Substitutions in an antibody Fv against a Lactobacillus ATPase

The target is an AAA family ATPase from Lactobacillus amylovorus.

Target sequence, possibly a single domain: MKFLNEFKDNDAIKVITGIRRSGKTFLMNMFIDQLKDEGIQDDQIIHINFEDLAFNDLKNEMDLYKFVHEHENKEKKNYLFFDEIQNVQNWEKAIQQFSSRYGC

Starting Fv, with heavy (H:) and light (L:) chains each numbered sequentially: VH: EVQLQQFGAELVKPGASVKISCKASGYTDDSATIDWVKQSHGKSLEWIGDIIPEDGVPVYNQKFKGKATLTVDKSSSTAYMELRSLTSEDTAIYYCARKYNFALDHWGQGTSVTVSS VL: DIVMTQSPSSLSVSAGEKVTMSCKSSQSLYLELRKITELAWYQQKPGQPPKLLISGASTRESGVPDRFTGSGSGTDFTLTISSVQAEDLAVYYCQNNYFLRITFGAGTKLELK

Modelled complex:
Amino acid sequence: MKFLNEFKDNDAIKVITGIRRSGKTFLMNMFIDQLKDEGIQDDQIIHINFEDLAFNDLKNEMDLYKFVHEHENKEKKNYLFFDEIQNVQNWEKAIQQFSSRYGC
Amino acid sequence: EVQLQQFGAELVKPGASVKISCKASGYTDDSATIDWVKQSHGKSLEWIGDIIPEDGVPVYNQKFKGKATLTVDKSSSTAYMELRSLTSEDTAIYYCARKYNFALDHWGQGTSVTVSS
Amino acid sequence: DIVMTQSPSSLSVSAGEKVTMSCKSSQSLYLELRKITELAWYQQKPGQPPKLLISGASTRESGVPDRFTGSGSGTDFTLTISSVQAEDLAVYYCQNNYFLRITFGAGTKLELK
């Protein structure tokens, strides 16, 4: 069993990869709660857990890019939280594009 | 006001390809997509795929991968769909539509494609 | 893919009557991320492209008469026309946009006596 724990930190993008544990999800939810306490609105936050079967159709970088594009706040800064993204083909390419589009 | 302009009818032979166009006007929001929908003679609607006009990124219905290719020419505000290796099963009306806020809120008039030997 | 099942396949009613039609999805269309239901209803009159009536299961599009009401949640949805008029002769389609994969129901044809 591979264990990968990667936490990419930029103002708008948090990525967690590797074997899922309740502590990682809790940490990510704490970041989200802090943003909400700072006045960030729910429609500025895109939080996807890729182990959720509801997201099973996001299979590659293009699917992920389109999903984020459709659900972004068009007027305010967006914050992206991806839990267990390793199942998305070429996900690193999408993260690079998101860093350019949504980074500070 | 958003308008999507489609033209005409296409009569094509089996095995050929066809490229149909959808010209957008009044389009003011970068967050919309152009979607393509097939309707076979009095049948239900089938989604083919969509494309983001801003950067040309397509997503396809799995059924139409290899059949349809979606492109955009930003300078002319025109989306294109190419259908290849045509068979009689491809005979249908093909609509383009704008997707905004998770619904297809503006539709073109459709292009009729007839594949006959 | 999400299967959208519409019933009945056709309805024949008199002008002024109330009409309801059903749309059922094979799984929930509720998107927790945005707390919305990704279900739309379209009207297609003969010889015309579809026209959006309802988005988000219940949000009436601008210019759509008040007699059209979308309702339901989860997997079960209803389009209601409170007093059918002659101009409502059409096929009505439900559609999901859940996870970027659009599928349509087979339609309900509304006929006037």

Every structure and outcome here is a computed prediction, and none has been confirmed by experiment.

The first design is H:K99->H + L:Y98->W. In the starting Fv, our initial reference, H:K99 in CDR-H3 forms a salt bridge with target E70 near the like-charged K66, and L:Y98 in CDR-L3 grazes target A54. In the prediction, the variant looks like a worse binder than the reference. It has no reliable pose, so contacts cannot explain the loss or assign it to either substitution. Both are dropped.

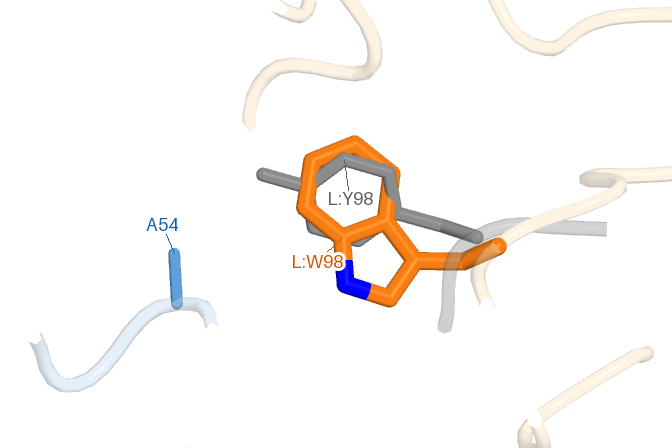
L:Y98->W is overlaid on the earlier pose near target A54, with the old side chain gray, the new one orange and the target blue. These views use one predicted model apiece and draw its polar contacts as dashes; the discussion ignores those that don't recur across predictions.

L:F99->V changes a CDR-L3 phenylalanine that rests against target A54, F55 and F67. The variant is predicted to bind the target better, and it becomes the reference. Valine keeps target F67 and trades A54 and F55 for L58, which the neighboring L:L100 now reaches too. A smaller hydrophobic side chain may let the loop settle closer to this nonpolar patch.

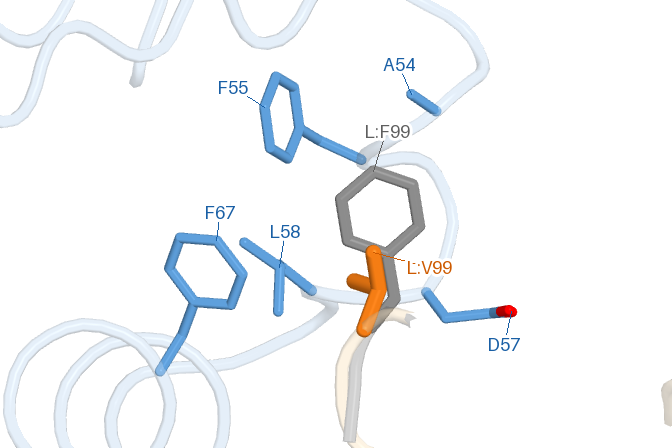
L:F99->V is shown with target A54, F55, D57, L58 and F67.

L:R34->L replaces a CDR-L1 arginine that hydrogen-bonds to the backbone of target D42, I45 and H71 and lies against D43 and H71. This yields a binder expected to grip the target far less firmly, so arginine stays. No dependable pose emerges, but a leucine side chain cannot donate hydrogen bonds, and losing that anchor on the target backbone is the likely cause.

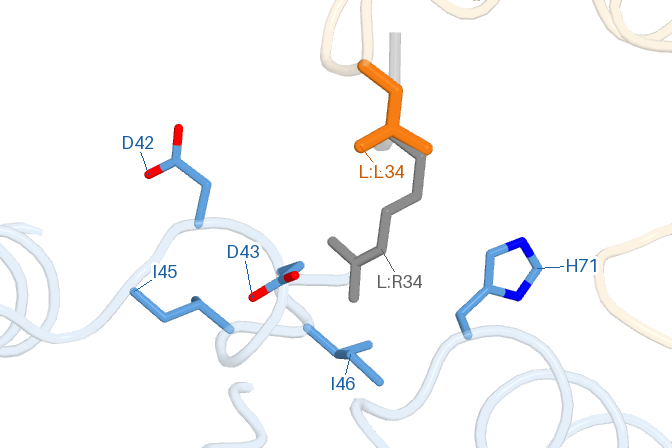
L:R34->L is overlaid on the earlier pose beside target D42, D43, I45, I46 and H71.

In the same loop, L:L31->G + L:L33->W alters two leucines, the first touching target H71 and the second target I46 and F67. As a result, predicted affinity falls sharply, and the pair is discarded. The variant cannot be placed with confidence. Glycine removes a side chain and loosens the backbone, while tryptophan may crowd a site that fits leucine; either could be responsible.

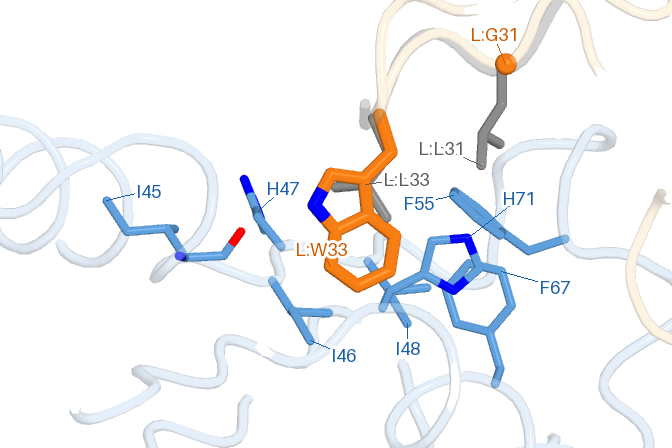
L:L31->G + L:L33->W is overlaid on the earlier pose near target residues including I46, F67 and H71.

Next comes H:F102->Y + L:L100->V. The CDR-H3 phenylalanine contacts target E70 and H71, and the CDR-L3 leucine contacts target L58, D63, K66 and F67. The modelled variant looks like a better binder than the reference, and both substitutions carry forward. Tyrosine keeps the same partners, while valine exchanges target F67 for D57 and adds a backbone hydrogen bond with K66. Nearby, L:L31 reaches target F67, L:N97 hydrogen-bonds to target E70, and L:R101 to the backbone of target D57. Target E70 loses both its salt bridge with H:K99 and its unfavorable closeness to H:D50. The gain may come from this broader resettling, and neither substitution can take sole credit.

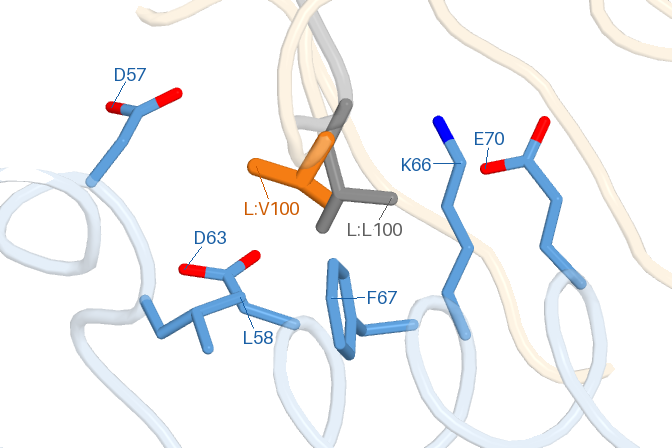
L:L100->V is shown with target D57, L58, D63, K66, F67 and E70.

H:I52->L + L:V100->Q changes a CDR-H2 isoleucine lying against target Y65, K66 and H69, along with the new valine among target D57, L58, D63 and K66. The variant is predicted to bind far worse and is set aside. Its pose is uncertain. Glutamine may be too long and polar for the valine's site, or leucine's different branching may fit the target helix poorly.

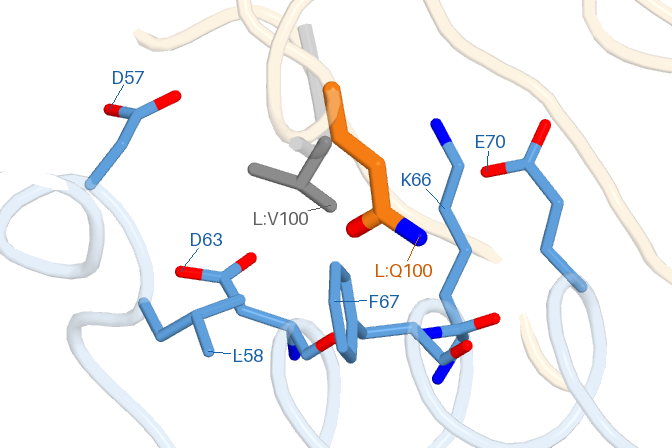
L:V100->Q is overlaid on the earlier pose among target residues including D57, L58, D63 and K66.

L:Y98->M replaces only the tyrosine that grazes target A54. It yields a binder computed to grip much less firmly, and tyrosine is retained. Methionine finds no lasting contact, the pose shifts, and L:L31 loses target F67. So faint an original contact hardly explains the loss; perhaps this side chain helps shape the loop in a way methionine cannot.

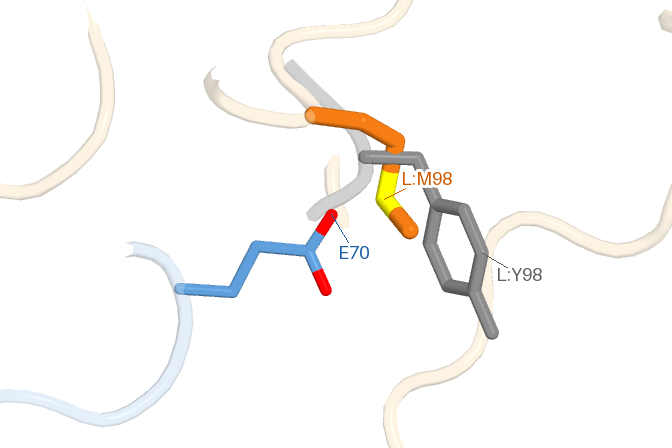
L:Y98->M is shown near target E70, with the old binder overlaid on the new pose.

H:Y102->P + L:L31->I changes the tyrosine against target E70 and H71 and the leucine against target F55, F67 and H71. Predicted affinity decreases, so the reference stands. Neither new residue holds a stable contact, and hydrogen bonds vanish between L:R34 and target D42 and between L:N97 and target E70. Lost packing around target H71, from either side, is a plausible cause.

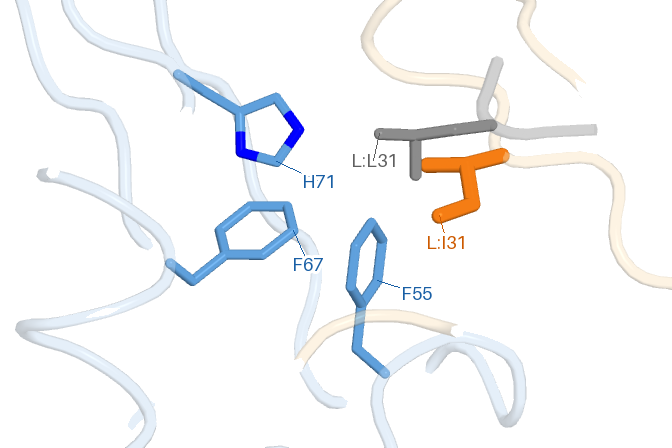
L:L31->I is shown with target F55, F67 and H71.

H:A32->Y + H:E54->R alters residues in CDR-H1 and CDR-H2 that each only brush target H69 in the reference. The variant looks like a better binder in the prediction and becomes the new reference. H:Y32 makes a backbone hydrogen bond with target H69. H:R54 hydrogen-bonds to target Y65 and H69, forms a salt bridge with E72, and lies against target R101 despite their like charges. H:K99 also regains its bridge to target E70. The richer polar network probably helps, though the two contributions cannot be separated.

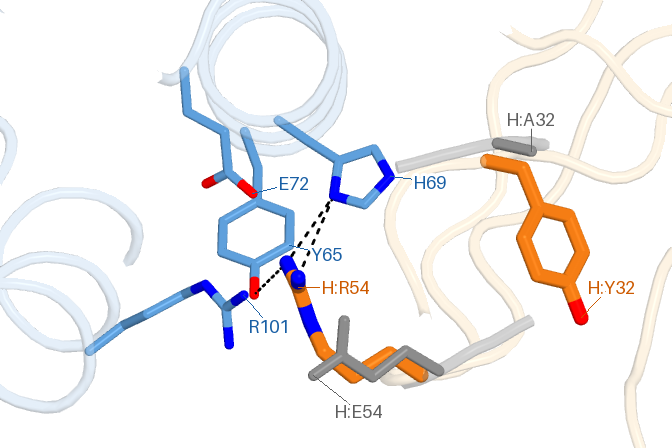
H:A32->Y + H:E54->R is shown with target Y65, H69, E72 and R101.

H:P58->I + H:K99->L replaces a CDR-H2 proline touching target M62 and the lysine that pairs with target E70 near K66. The variant is predicted to bind about as well and is not adopted. Isoleucine only skims target M62, as leucine does E70. The salt bridge seems dispensable here, perhaps because removing the lysine also relieves repulsion from target K66.

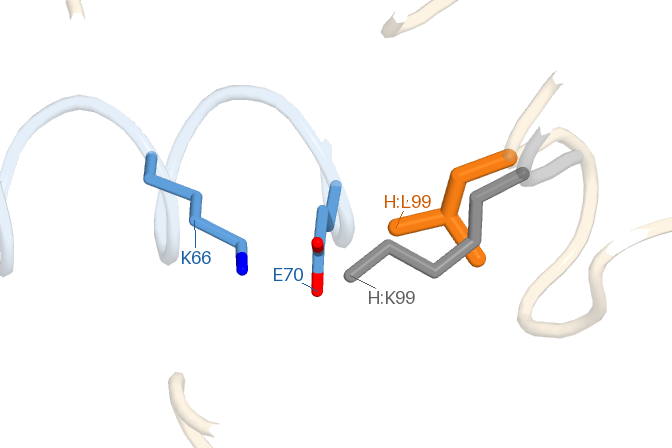
H:K99->L is shown with target K66 and E70.

L:Y98->L + L:V99->Q changes the tyrosine grazing target A54 and the valine against target L58 and F67. The resulting binder is expected to grip about as firmly, leaving the reference unchanged. Leucine brushes target F67, which L:L31 loses. Glutamine hydrogen-bonds to target N56 and the backbone of L53, A54 and D57, and rests against A54, F55 and D57. These contacts may make up for the valine's hydrophobic ones, with little left over because polar groups must shed water to bind.

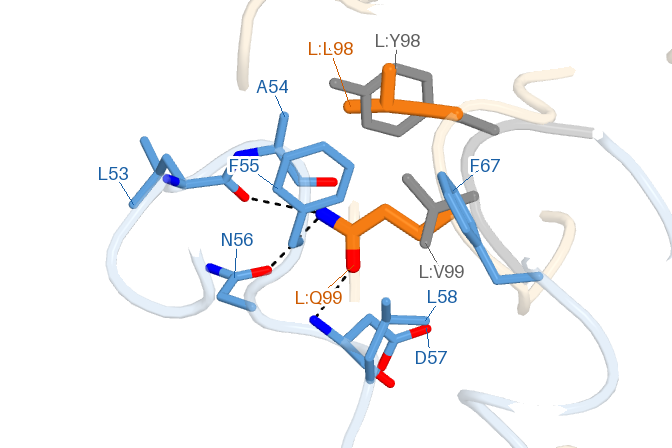
L:Y98->L + L:V99->Q is shown with target L53 through L58 and F67.

H:T33->P replaces a CDR-H1 threonine in light contact with target H69 and E70. Computed affinity drops steeply, and threonine stays. Proline lies against target E70 and H:S31 gains a backbone hydrogen bond with target H69, but H:S31 loses target K74, and H:R54 loses its bridge to target E72 and its packing with target R101. Proline's rigid backbone probably disturbs the surrounding loops.

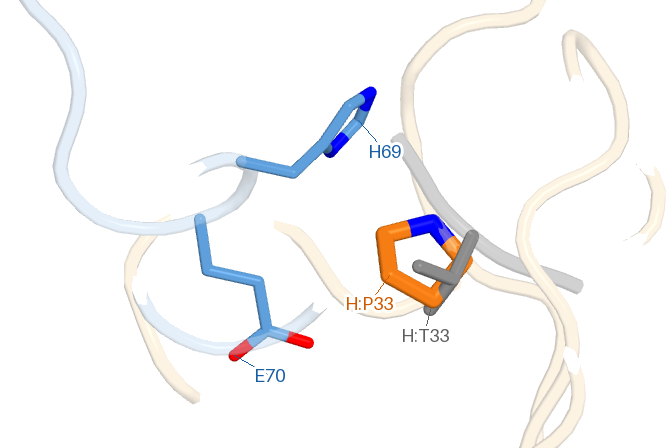
H:T33->P is shown with target H69 and E70.

L:N97->T changes a CDR-L3 asparagine that by now scarcely reaches target E70. As modelled, the variant looks like neither a better nor a worse binder, and it is not kept. Threonine has no persistent contact. H:I52 gains target K66 and L:R101 adds contact with target D57, while L:L31 loses target F67. The asparagine apparently contributes little directly.

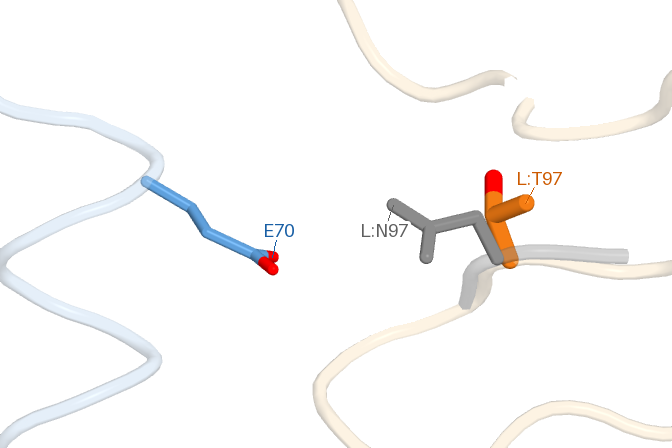
L:N97->T is shown with target E70.

H:I52->H + L:N97->K replaces the isoleucine against target Y65 and H69 and that same asparagine near target E70. The variant is predicted to bind far worse and is dropped. Histidine hydrogen-bonds to target H69 but leaves Y65, and lysine forms a salt bridge with target E70. Despite some other light-chain gains, H:P58 and H:V59 lose target M62, and H:Y102 loses target H71. The new polar contacts seem not to repay the lost packing.

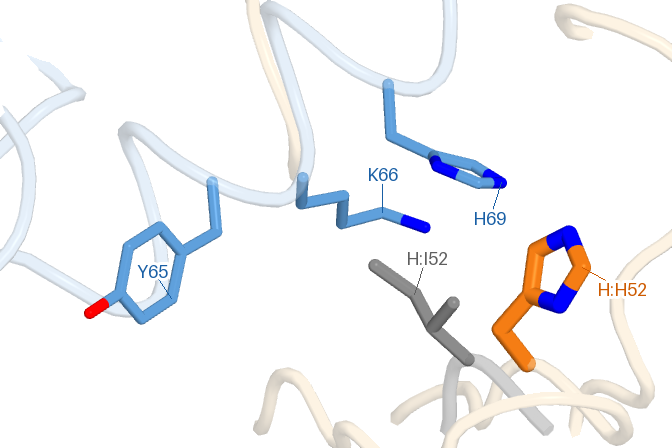
H:I52->H is shown with target Y65, K66 and H69.

L:E38->M + L:Y98->L alters a CDR-L1 glutamate that skims target H71 and the tyrosine that skims target A54. It yields a binder predicted to grip about as firmly, so the reference remains. Both new side chains stay peripheral. H:Y102 gains a hydrogen bond to target H71, while L:L31 loses that residue and L:R34 loses its bond to the backbone of target D43. Such small exchanges may cancel.

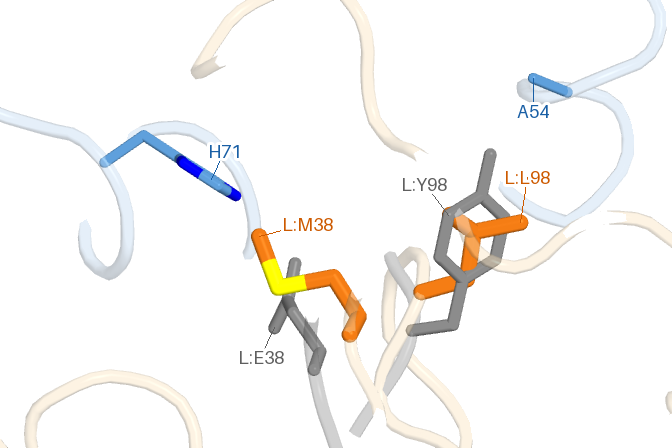
L:E38->M + L:Y98->L is shown with target A54 and H71.

H:S31->I + H:D50->G changes a CDR-H1 serine touching target K74 and a CDR-H2 aspartate that forms a salt bridge with target K66 near the like-charged E70. Predicted affinity holds, and neither substitution is carried forward. Isoleucine grazes target H69, glycine makes no stable contact, and H:R54 loses its bridge to target E72. Relief of repulsion, together with new packing of H:I52 against target K66, may offset the losses.

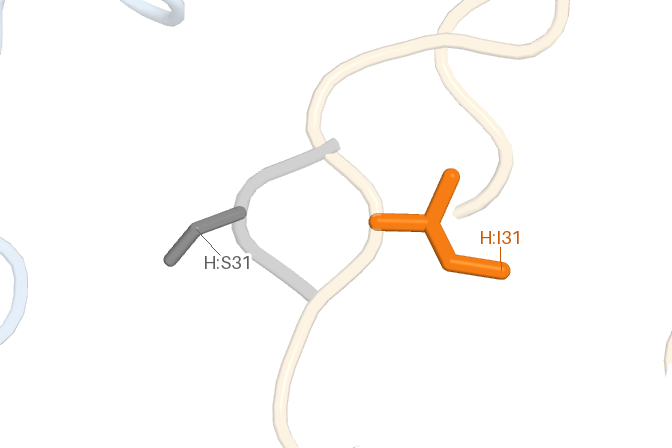
H:S31->I is shown with the old binder overlaid on the new pose and no target residue near enough to draw.

H:S31->T + H:I52->V changes the serine at target K74 and the isoleucine at target Y65 and H69. In the prediction this looks like a worse binder than the reference, which is retained. Threonine hydrogen-bonds to target K74 and adds a backbone bond with H69. Valine keeps target H69 but not Y65, and H:P58 loses target M62. Valine may be too short, although the pair does not isolate it.

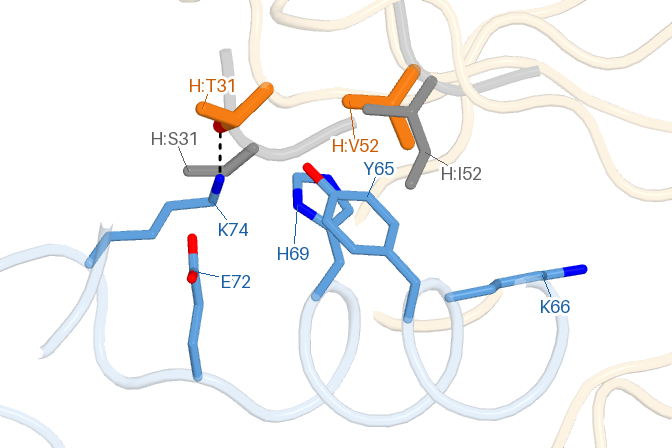
H:S31->T + H:I52->V is shown with target Y65, K66, H69, E72 and K74.

H:D50->N neutralizes the aspartate paired with target K66 near E70. As a result, predicted affinity decreases, and aspartate stays. Asparagine still touches target K66 without the salt bridge, while L:R101 gains a bridge to target D57. Since glycine is tolerated alongside H:S31->I, lost charge is probably not the whole explanation; a polar side chain of this size may be worth burying only if it pairs with the lysine.

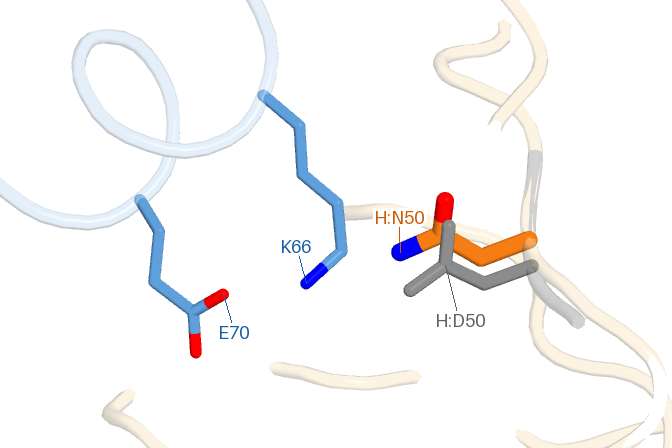
H:D50->N is shown with target K66 and E70.

The best design overall carries H:A32->Y + H:E54->R + H:F102->Y + L:F99->V + L:L100->V. It is predicted to bind far better than the starting Fv, with moderate confidence in the modelled interface.

Final sequence: VH: EVQLQQFGAELVKPGASVKISCKASGYTDDSYTIDWVKQSHGKSLEWIGDIIPRDGVPVYNQKFKGKATLTVDKSSSTAYMELRSLTSEDTAIYYCARKYNYALDHWGQGTSVTVSS VL: DIVMTQSPSSLSVSAGEKVTMSCKSSQSLYLELRKITELAWYQQKPGQPPKLLISGASTRESGVPDRFTGSGSGTDFTLTISSVQAEDLAVYYCQNNYVVRITFGAGTKLELK

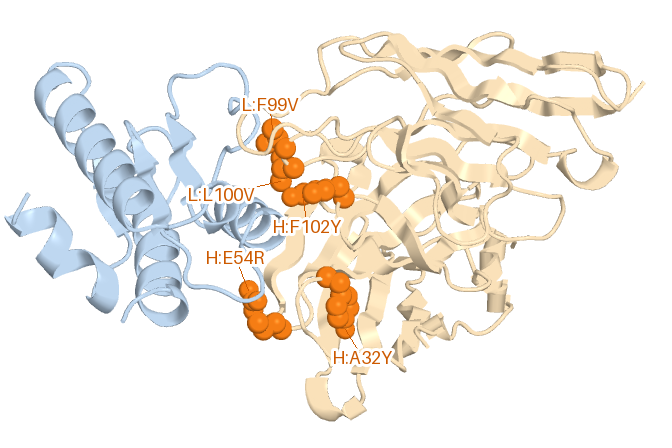
The final complex has the target in pale blue, the binder in pale orange, and side chains that differ from the start as orange spheres.

On the light chain, the predictions favor modestly sized hydrophobic residues over target I46, L58 and F67: leucines at L:31 and L:33, and valines at L:99 and L:100. Valine at L:99 is the only gain shown in isolation, and glutamine there is tolerated alongside L:Y98->L. They also favor arginine at L:34, where it hydrogen-bonds to the target backbone.

On the heavy chain, they favor isoleucine at H:52 against target Y65 and H69, tyrosine at H:102 against target H71, and H:Y32 together with H:R54 around target Y65, H69 and E72. Aspartate is preferred to asparagine at H:50, facing target K66. H:D55, H:V57, H:V59, H:Y100 and L:R101 also contact the target but are never varied.

The predictions argue against leucine at L:34, proline at H:33 and methionine at L:98, even though the last two positions hardly meet the target. With less certainty, since the substitutions come in pairs, they discourage reshaping the CDR-L1 leucines, placing glutamine at L:100, or giving up the packing around H:52 in exchange for extra polar contacts.